A binder at this site on the PqqD family protein from Candidatus Thiodictyon syntrophicum faced a mixed chemical problem. It had to satisfy the backbone of an exposed strand, cover the nonpolar side chains beside it, and accommodate the acidic groups of a neighbouring helix. The binder was a nanobody of 120 residues, numbered here sequentially rather than by an antibody scheme. All structures and verdicts on binding came from computation, not from experiment.

Target sequence: MCPLTVSFDDPLRISEQVLYQEVHGETVLLDLAGERYYSLNDVGTRVWSLLGRGLSVTEIHACILAEYAVEPEVLTRDLATLLSDLTTTGLITVAVPAENAAD

Starting nanobody: EVQLVESGGGLVQAGGSLRLSCAASGFNLFSNTDYWYRQAPGKEREWVAAILSDGSIYYADSVKGRFTISRDNSKNTVYLQMNSLKPEDTAVYYCNVRKRISNFLYEIYWGQGTQVTVSS

Predicted structure:
């Protein structure tokens, strides 16, 4: 049983209600819906950039592992936690295929 | 809930000193990074000083040697000691705290700001 709220197979996208800007290698986020500010450090900024380019979670995991000194199992856990937090805060959403209920 | 309460602003003559305080509730400042920013009339908000969770301290070039950031964990308060004040230091000063959500994601809190006016 997967303990994650968001699986690595889910298509993810940045919310249309979020404004963001990269400043000095970090990302500042404004959630317009919740009127809250967030930031991502350098690793989180890289993840965010890759999400914006449409990469899958599996592809993002591989990119971060190649670019940073991190153990694969630690990265899997930390990435899953980050993506779950981003989803819970509404900064990203899970893209769903078109269905009658989704209209 | 996190609250940031700023105090210590006011009117001072050039060459004078002020000490700003930002008292926090709802979390421990020691575990987070604390910042001071300022915004002068007609200008963008700019970073002034930071004290990181590990105690490392950084300043903008424009205030180095004149301003000192410090933190008192027992009072859960961060300070900005401003010495040798100049008219160009006139601004609204903001306390800012980066609260950790996870290893890569932070929530950002701002104080309401306190006015510092330096007369010549």
């Amino acid at each position: 049983m997967c303990p994650l709220t968001v699986s690595f197979d889910d298509p993810l996208r940045i919310s249309e209600q979020v404004l963001y800007q990269e400043v000095h290698g970090e990302t500042v986020l404004l959630d317009l819906a919740g009127e809250r500010y967030y930031s991502l450090n350098d690793v989180g900024t890289r993840v965010w950039s890759l999400l914006g380019r449409g990469l899958s979670v599996t592809e993002i995991h591989a990119c971060i592992l190649a670019e940073y000194a991190v153990e694969p199992e630690v990265l899997t856990r930390d990435l899953a936690t980050l993506l779950s937090d981003l989803t819970t805060t509404g900064l990203i959403t899970v893209a769903v295929p078109a269905e009658n209920a989704a209209d | 809930e996190v609250q940031l309460v700023e105090s210590g602003g006011g009117l001072v003559q050039a060459g004078g000193s002020l000490r700003l305080s930002c008292a926090a509730s709802g979390f421990n400042l020691f575990s987070n990074t604390d910042y001071w920013y300022r915004q002068a009339p007609g200008k963008e908000r700019e970073w002034v000083a930071a004290i990181l969770s590990d105690g490392s301290i950084y300043y903008a070039d424009s205030v180095k040697g004149r301003f000192t950031i410090s933190r008192d964990n027992s009072k859960n308060t961060v300070y900005l000691q401003m010495n040798s004040l100049k008219p160009e230091d006139t601004a609204v000063y903001y306390c800012n705290v980066r609260k950790r959500i996870s290893n890569f994601l932070y929530e950002i809190y701002w104080g309401q700001g306190t006015q510092v006016t330096v007369s010549s």

In the starting model, the nanobody engaged through its CDR3 loop. Its Ile108, Tyr106 and Phe104 formed backbone hydrogen bonds with target Tyr37, Ser39 and Asn41, respectively, while its Asn103 and Leu105 reached the helix running through target Asp78 and Leu86. Each trial altered the current lead, initially this starting design, and was judged against it.

## Trial 1: positions 102 and 104

S102W with F104N was predicted to be deleterious. Binder Ser102 had only grazed the target helix, but Phe104 had rested against target Asn41, Val43, Gly44, Asp78 and Leu82. The variant could not be placed reliably. A small amide would cover that partly nonpolar patch poorly, although the bulky tryptophan may also have contributed.

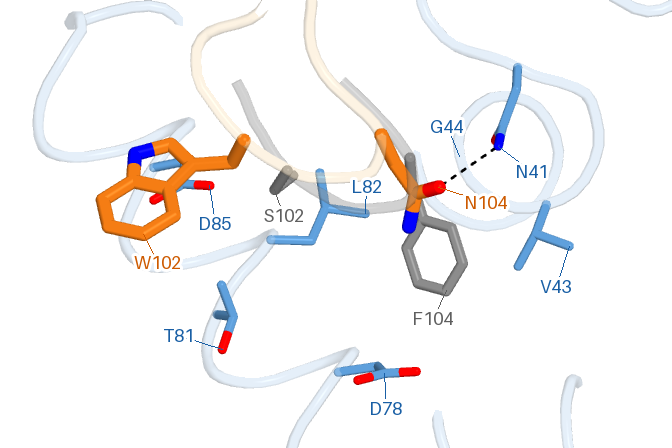
F104N and S102W near target Asn41, Val43, Leu82 and Asp85, with old side chains gray, new ones orange and target residues blue. These views use one predicted model apiece and draw its polar contacts as dashes; the text follows the consensus of the predictions, so the two can differ.

## Trial 2: positions 105 and 108

The pair L105N and I108T was also predicted to be deleterious. Binder Leu105 had nestled among target Leu40, Leu82 and Leu86, and Ile108 had lain across target Tyr37, Tyr38 and Ser39. No dependable binding geometry emerged. Both changes made hydrocarbon side chains more polar, plausibly reducing the reward for excluding water.

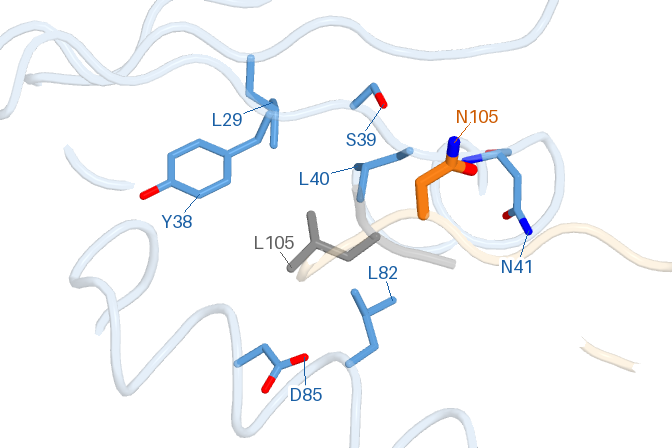
L105N beside target Tyr38, Leu40 and Leu82.

## Trial 3: positions 102, 105, 106 and 108

Together, S102R, L105F, Y106F and I108V were predicted to be deleterious, and the model settled on no clear complex. The last three changes were chemically conservative, yet they put a rigid ring against the target's leucines, removed a hydroxyl and trimmed the side chain over target Tyr37. Shape may have mattered, but the added arginine was an equally open suspect.

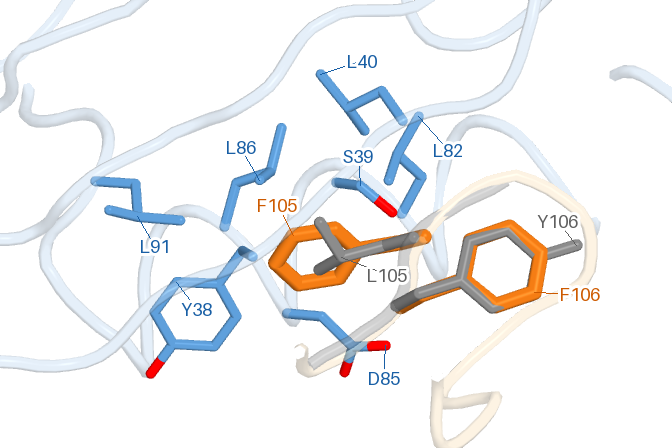
L105F and Y106F with target Tyr38, Ser39, Leu40 and Leu82.

## Trial 4: position 103

On its own, N103G was predicted to be deleterious. Binder Asn103 had hydrogen-bonded to target Asp78 and made a backbone hydrogen bond to target Asn41. Glycine offered no side chain to the aspartate and would have loosened the loop. Either effect could explain why the variant's placement was uncertain.

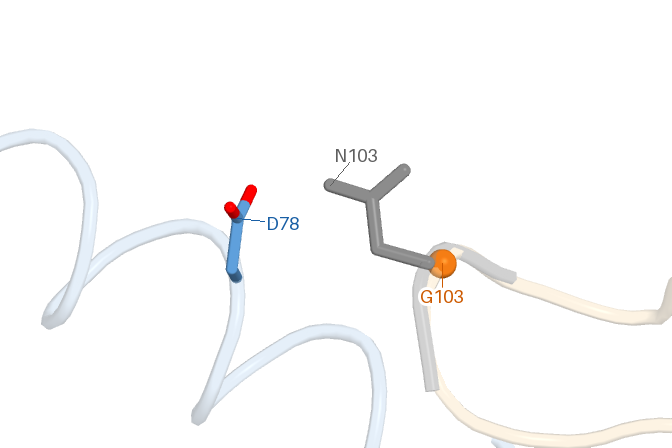
N103G opposite target Asp78.

## Trial 5: positions 98, 102, 106 and 108

The combination of R98D, S102G, Y106K and I108Q was predicted to be deleterious. Binder Arg98 had formed a salt bridge with target Glu26, which aspartate would tend to repel. Two residues paired with the target strand, Tyr106 and Ile108, also lost their ring or branched hydrocarbon. With no trustworthy structure, these possible costs could not be separated.

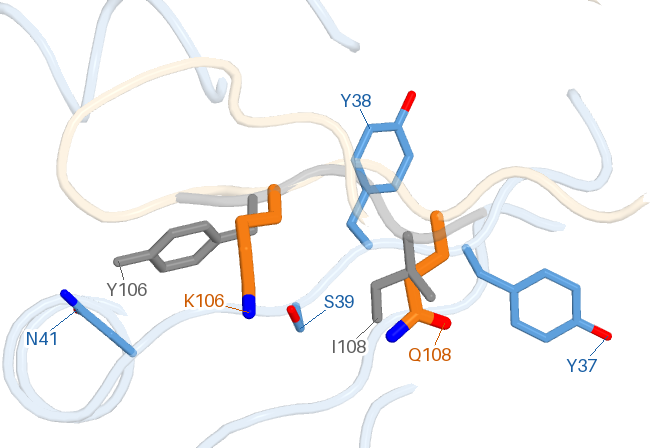
I108Q and Y106K along target Tyr37, Tyr38, Ser39 and Asn41.

## Trial 6: position 106

The single change Y106L was predicted to be deleterious. Binder Tyr106 had paired its backbone with target Ser39 and leaned on target Asn41. Leucine retained the same backbone groups, yet gave no well-defined complex. The tyrosine side chain therefore seemed to matter, perhaps by covering Asn41 or by favoring an extended conformation.

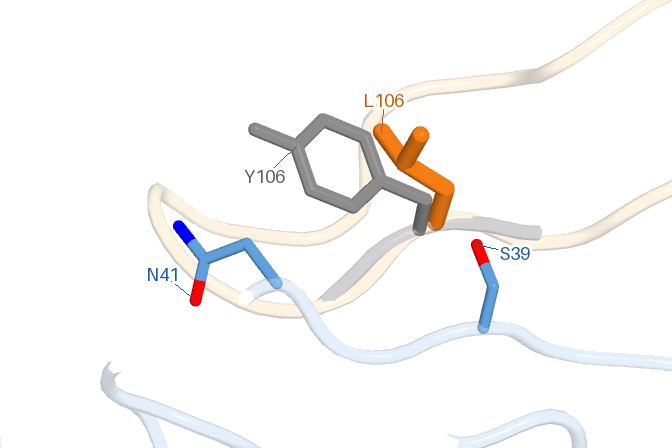
Y106L next to target Ser39 and Asn41.

## Trial 7: positions 101, 102, 105 and 108

I101A, S102L, L105S and I108S were jointly predicted to be deleterious. Binder Ile101 had touched target Tyr38 and Asp85, and shortening it along with Leu105 and Ile108 stripped much of the loop's nonpolar surface. The binding mode became indeterminate. Leucine at 102 apparently did not compensate.

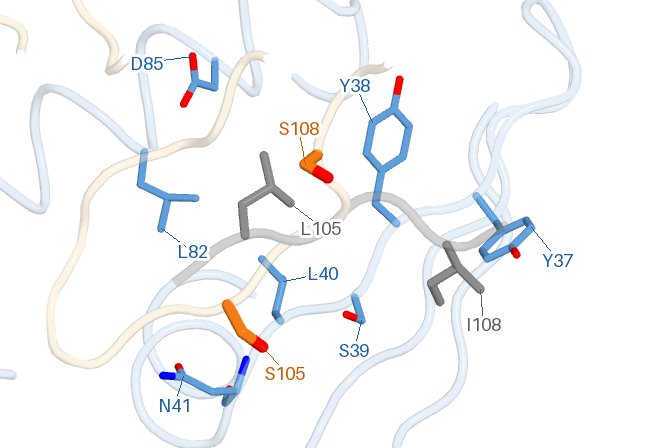
L105S and I108S against target Tyr37, Tyr38, Leu40 and Leu82.

## Trial 8: position 107

E107Y was predicted to be deleterious. Binder Glu107 had lain against target Tyr38, where a second aromatic ring might have been expected to stack. Instead, the variant found no convincing orientation, a result the earlier contact did not explain.

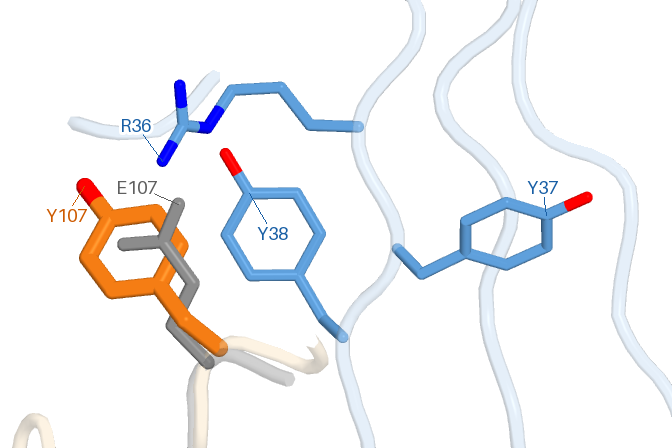
E107Y near target Arg36, Tyr37 and Tyr38.

## Trial 9: positions 102, 103, 106 and 108

As a group, S102F, N103R, Y106E and I108Q were predicted to be deleterious, leaving the complex unresolved. Arginine at binder position 103 could in principle complement target Asp78. However, the group also replaced Tyr106, already shown to be sensitive, and made position 108 polar, so the outcome said little about any one change.

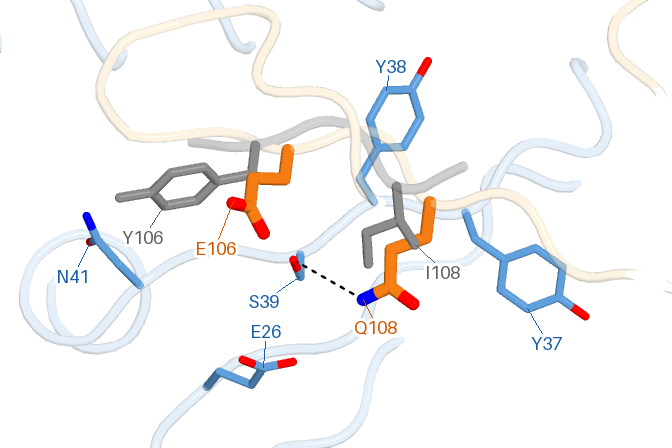
I108Q and Y106E with target Glu26, Tyr37, Ser39 and Asn41.

## Trial 10: position 107

E107R was predicted to be beneficial, and the variant became the current lead. Binder Arg107 kept the glutamate's contact with target Tyr38 and also lay against target Arg36, despite their like charges. Elsewhere, binder Ser102 gained a hydrogen bond to target Asp85, and Asn103 settled against target Asp78.

Guanidinium groups can stack on aromatic rings and on one another, which may have offset the repulsion. Since tyrosine had fared worse here, removing the negative charge was evidently not sufficient.

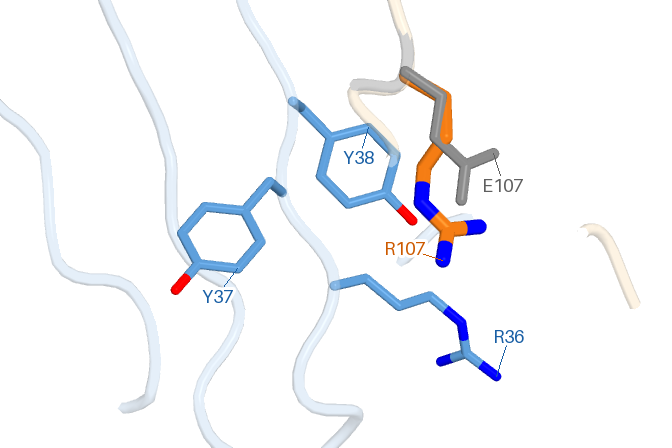
E107R near target Arg36, Tyr37 and Tyr38.

## Trial 11: positions 105 and 108

L105S with I108S was predicted to be strongly deleterious. In the current lead, binder Leu105 touched target Tyr38 and Asp85 as well as the leucine cluster, while Ile108 still covered the strand. Serines were probably too short and polar to replace this hydrophobic contact, and no reliable complex was obtained.

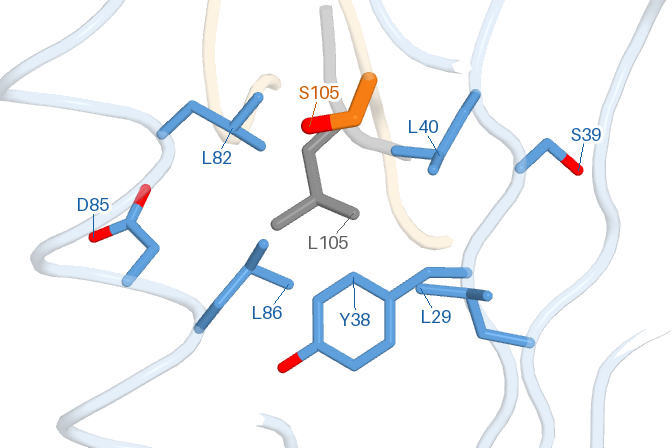
L105S amid target Tyr38, Leu40, Leu82 and Leu86.

## Trial 12: positions 103, 104, 105 and 108

The set N103D, F104N, L105D and I108T was predicted to be markedly deleterious, with no credible docking arrangement. It placed carboxylates where binder Asn103 had met target Asp78 and where Leu105 had met target Asp85 and the leucines. Charge repulsion and the loss of nonpolar surface, including the Phe104 ring, were both likely costs.

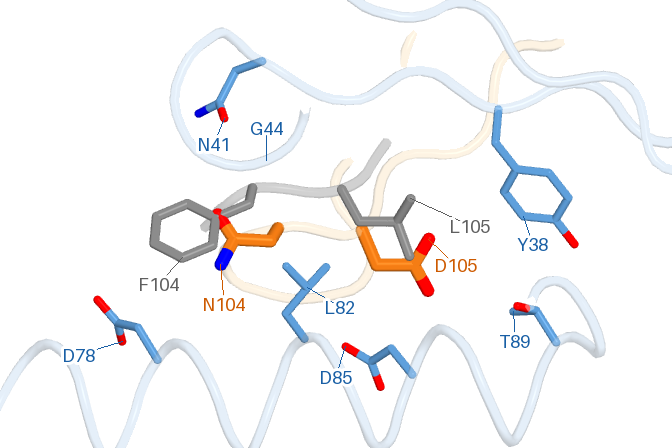
F104N and L105D, overlaid on the earlier design's pose, near target Asn41, Asp78, Leu82 and Asp85.

## Trial 13: positions 102, 105, 107 and 108

Combining S102W, L105T, R107W and I108Q was predicted to be highly deleterious. The variant gave up the serine that bonded to target Asp85, the arginine beside target Tyr38 and both aliphatic side chains at 105 and 108. Its position on the target was ill-defined, suggesting that added aromatic bulk did not substitute for those contacts.

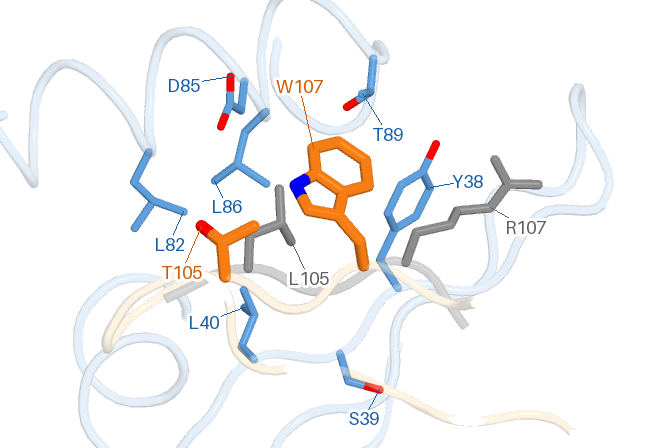
L105T and R107W with target Tyr38, Leu40, Leu82 and Asp85.

## Trial 14: positions 98, 102, 104 and 108

R98L, S102Y, F104R and I108F were together predicted to be strongly deleterious. Leucine could not keep the salt bridge to target Glu26, and arginine brought a charge to the patch around target Val43 and Leu82. The new rings at binder positions 102 and 108 may also have crowded the interface, but the model was too uncertain to tell.

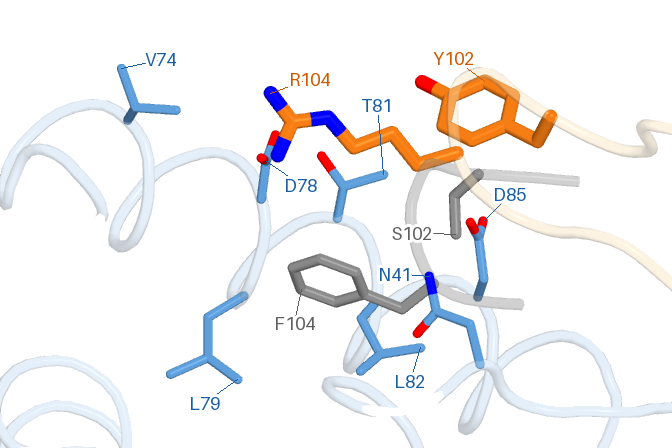
F104R and S102Y, superimposed on the earlier design's pose, near target Asn41, Asp78, Leu82 and Asp85.

## Trial 15: position 105

L105Y alone was predicted to be severely deleterious. Binder Leu105 had fitted between target Tyr38 and Leu40 on the strand and Leu82 and Leu86 on the helix. With tyrosine, no clear binding mode remained. Given that smaller polar residues and phenylalanine had also appeared only in poorer variants, this space probably required both leucine's shape and its nonpolar character.

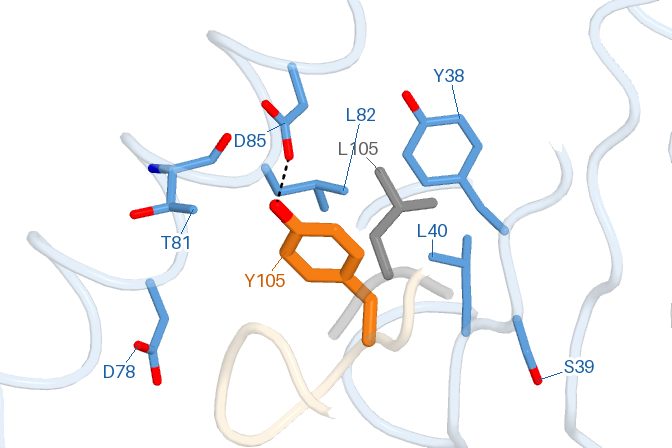
L105Y among target Tyr38, Leu40, Leu82 and Asp85.

## Trial 16: positions 102 and 103

S102N with N103R was predicted to be beneficial, and both were carried forward. Binder Asn102 preserved the hydrogen bond to target Asp85 and added contact with target Leu82. Binder Arg103 kept the backbone hydrogen bond to target Asn41 and formed a salt bridge with target Asp78, in place of a neutral hydrogen bond.

Both suited the acidic helix, though their shares of the gain were not isolated. N103R had also featured in trial 9, where its companions may have masked any advantage.

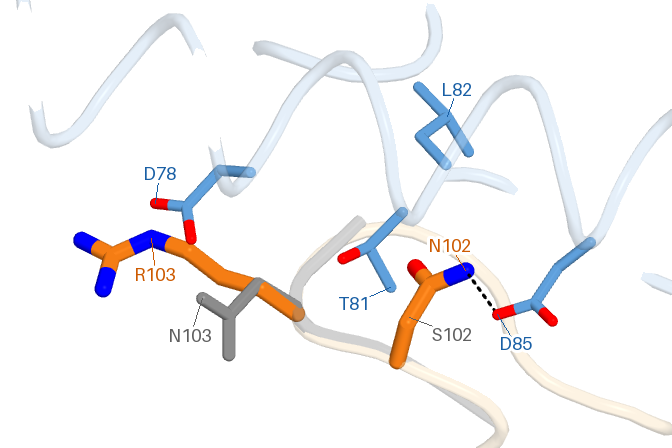
N103R and S102N facing target Asp78, Thr81, Leu82 and Asp85.

## Trial 17: positions 28, 33, 34 and 104

The changes N28S, T33D, D34N and F104M were predicted to be beneficial, and all joined the current lead. The first three, in CDR1, had no persistent target contact before or after. Binder Met104 reproduced the phenylalanine's backbone bond to target Asn41 and its contacts with target Val43, Gly44, Asp78 and Leu82, while binder Arg103 lost some close contact with Asp78 but kept the salt bridge.

The contacts did not explain the gain. Flexible methionine may have fitted better, or CDR1 may have acted indirectly.

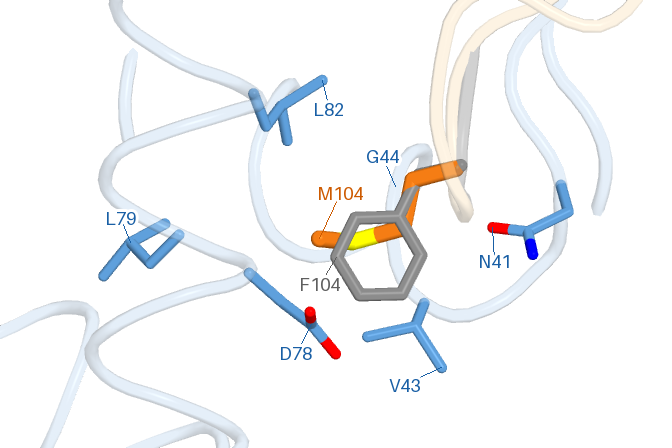
F104M against target Asn41, Val43, Gly44, Asp78 and Leu82.

## Trial 18: positions 98, 102, 106 and 108

R98N, N102W, Y106S and I108L were collectively predicted to be strongly deleterious, with no assured placement. Binder Arg98 by then only brushed target Glu26 and Ser39. Likelier costs were losing the Asn102 side chain that bonded to target Asp85, removing Tyr106, and exchanging the strand-favoring branched shape of Ile108 for leucine.

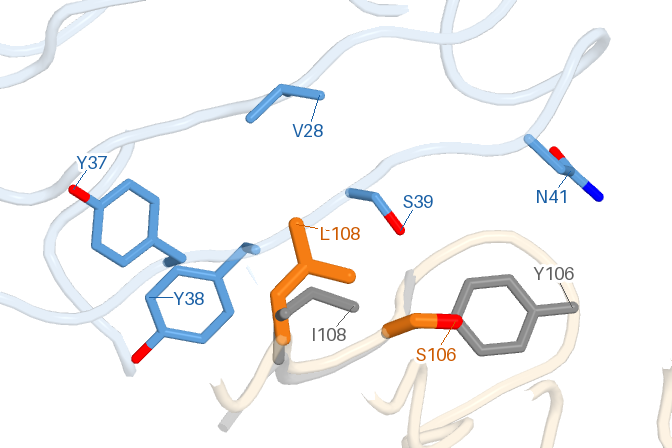
I108L and Y106S along target Tyr37, Tyr38, Ser39 and Asn41.

## The design and its site

The best design overall came from trial 17 and carried N28S, T33D, D34N, S102N, N103R, F104M and E107R. It was predicted to be far better than the start, although its modelled interface was only moderately confident.

Final nanobody: EVQLVESGGGLVQAGGSLRLSCAASGFSLFSNDNYWYRQAPGKEREWVAAILSDGSIYYADSVKGRFTISRDNSKNTVYLQMNSLKPEDTAVYYCNVRKRINRMLYRIYWGQGTQVTVSS

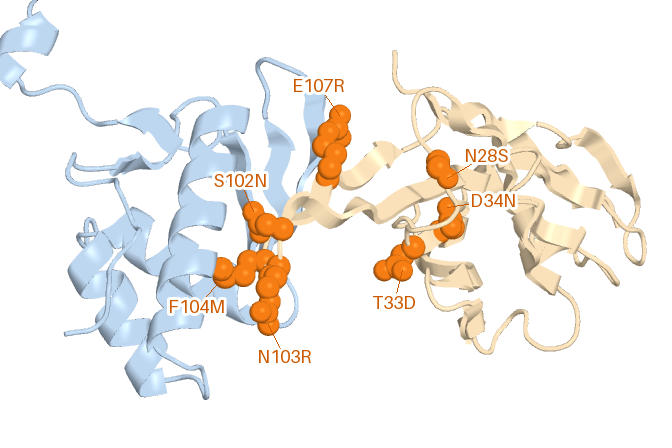
The whole final complex, with the target pale blue, the binder pale orange and side chains differing from the start as orange spheres.

The predictions favored a CDR3 whose residues 104, 106 and 108 paired their backbones with target Asn41, Ser39 and Tyr37. Around this pairing lay nonpolar contacts: binder Met104 over target Val43, Gly44 and Leu82, Leu105 against target Tyr38, Leu40 and Leu86, and Ile108 along the strand. Binder Ile101 covered target Tyr38, and framework Trp110 touched target Tyr37. Tyrosine remained the preferred residue at 106.

On the acidic helix, the models favored hydrogen-bond donors, with binder Asn102 meeting target Asp85 and Arg103 meeting target Asp78. At binder position 107, they preferred arginine beside target Tyr38, even with target Arg36 close by.

The clearest changes to avoid, each tested alone, were glycine at binder position 103, tyrosine at 105 or 107, and leucine at 106. Bulky residues at 102, polar or charged residues at 104 and 105, and any replacement of Ile108 were also disfavored, though only in combination with other changes.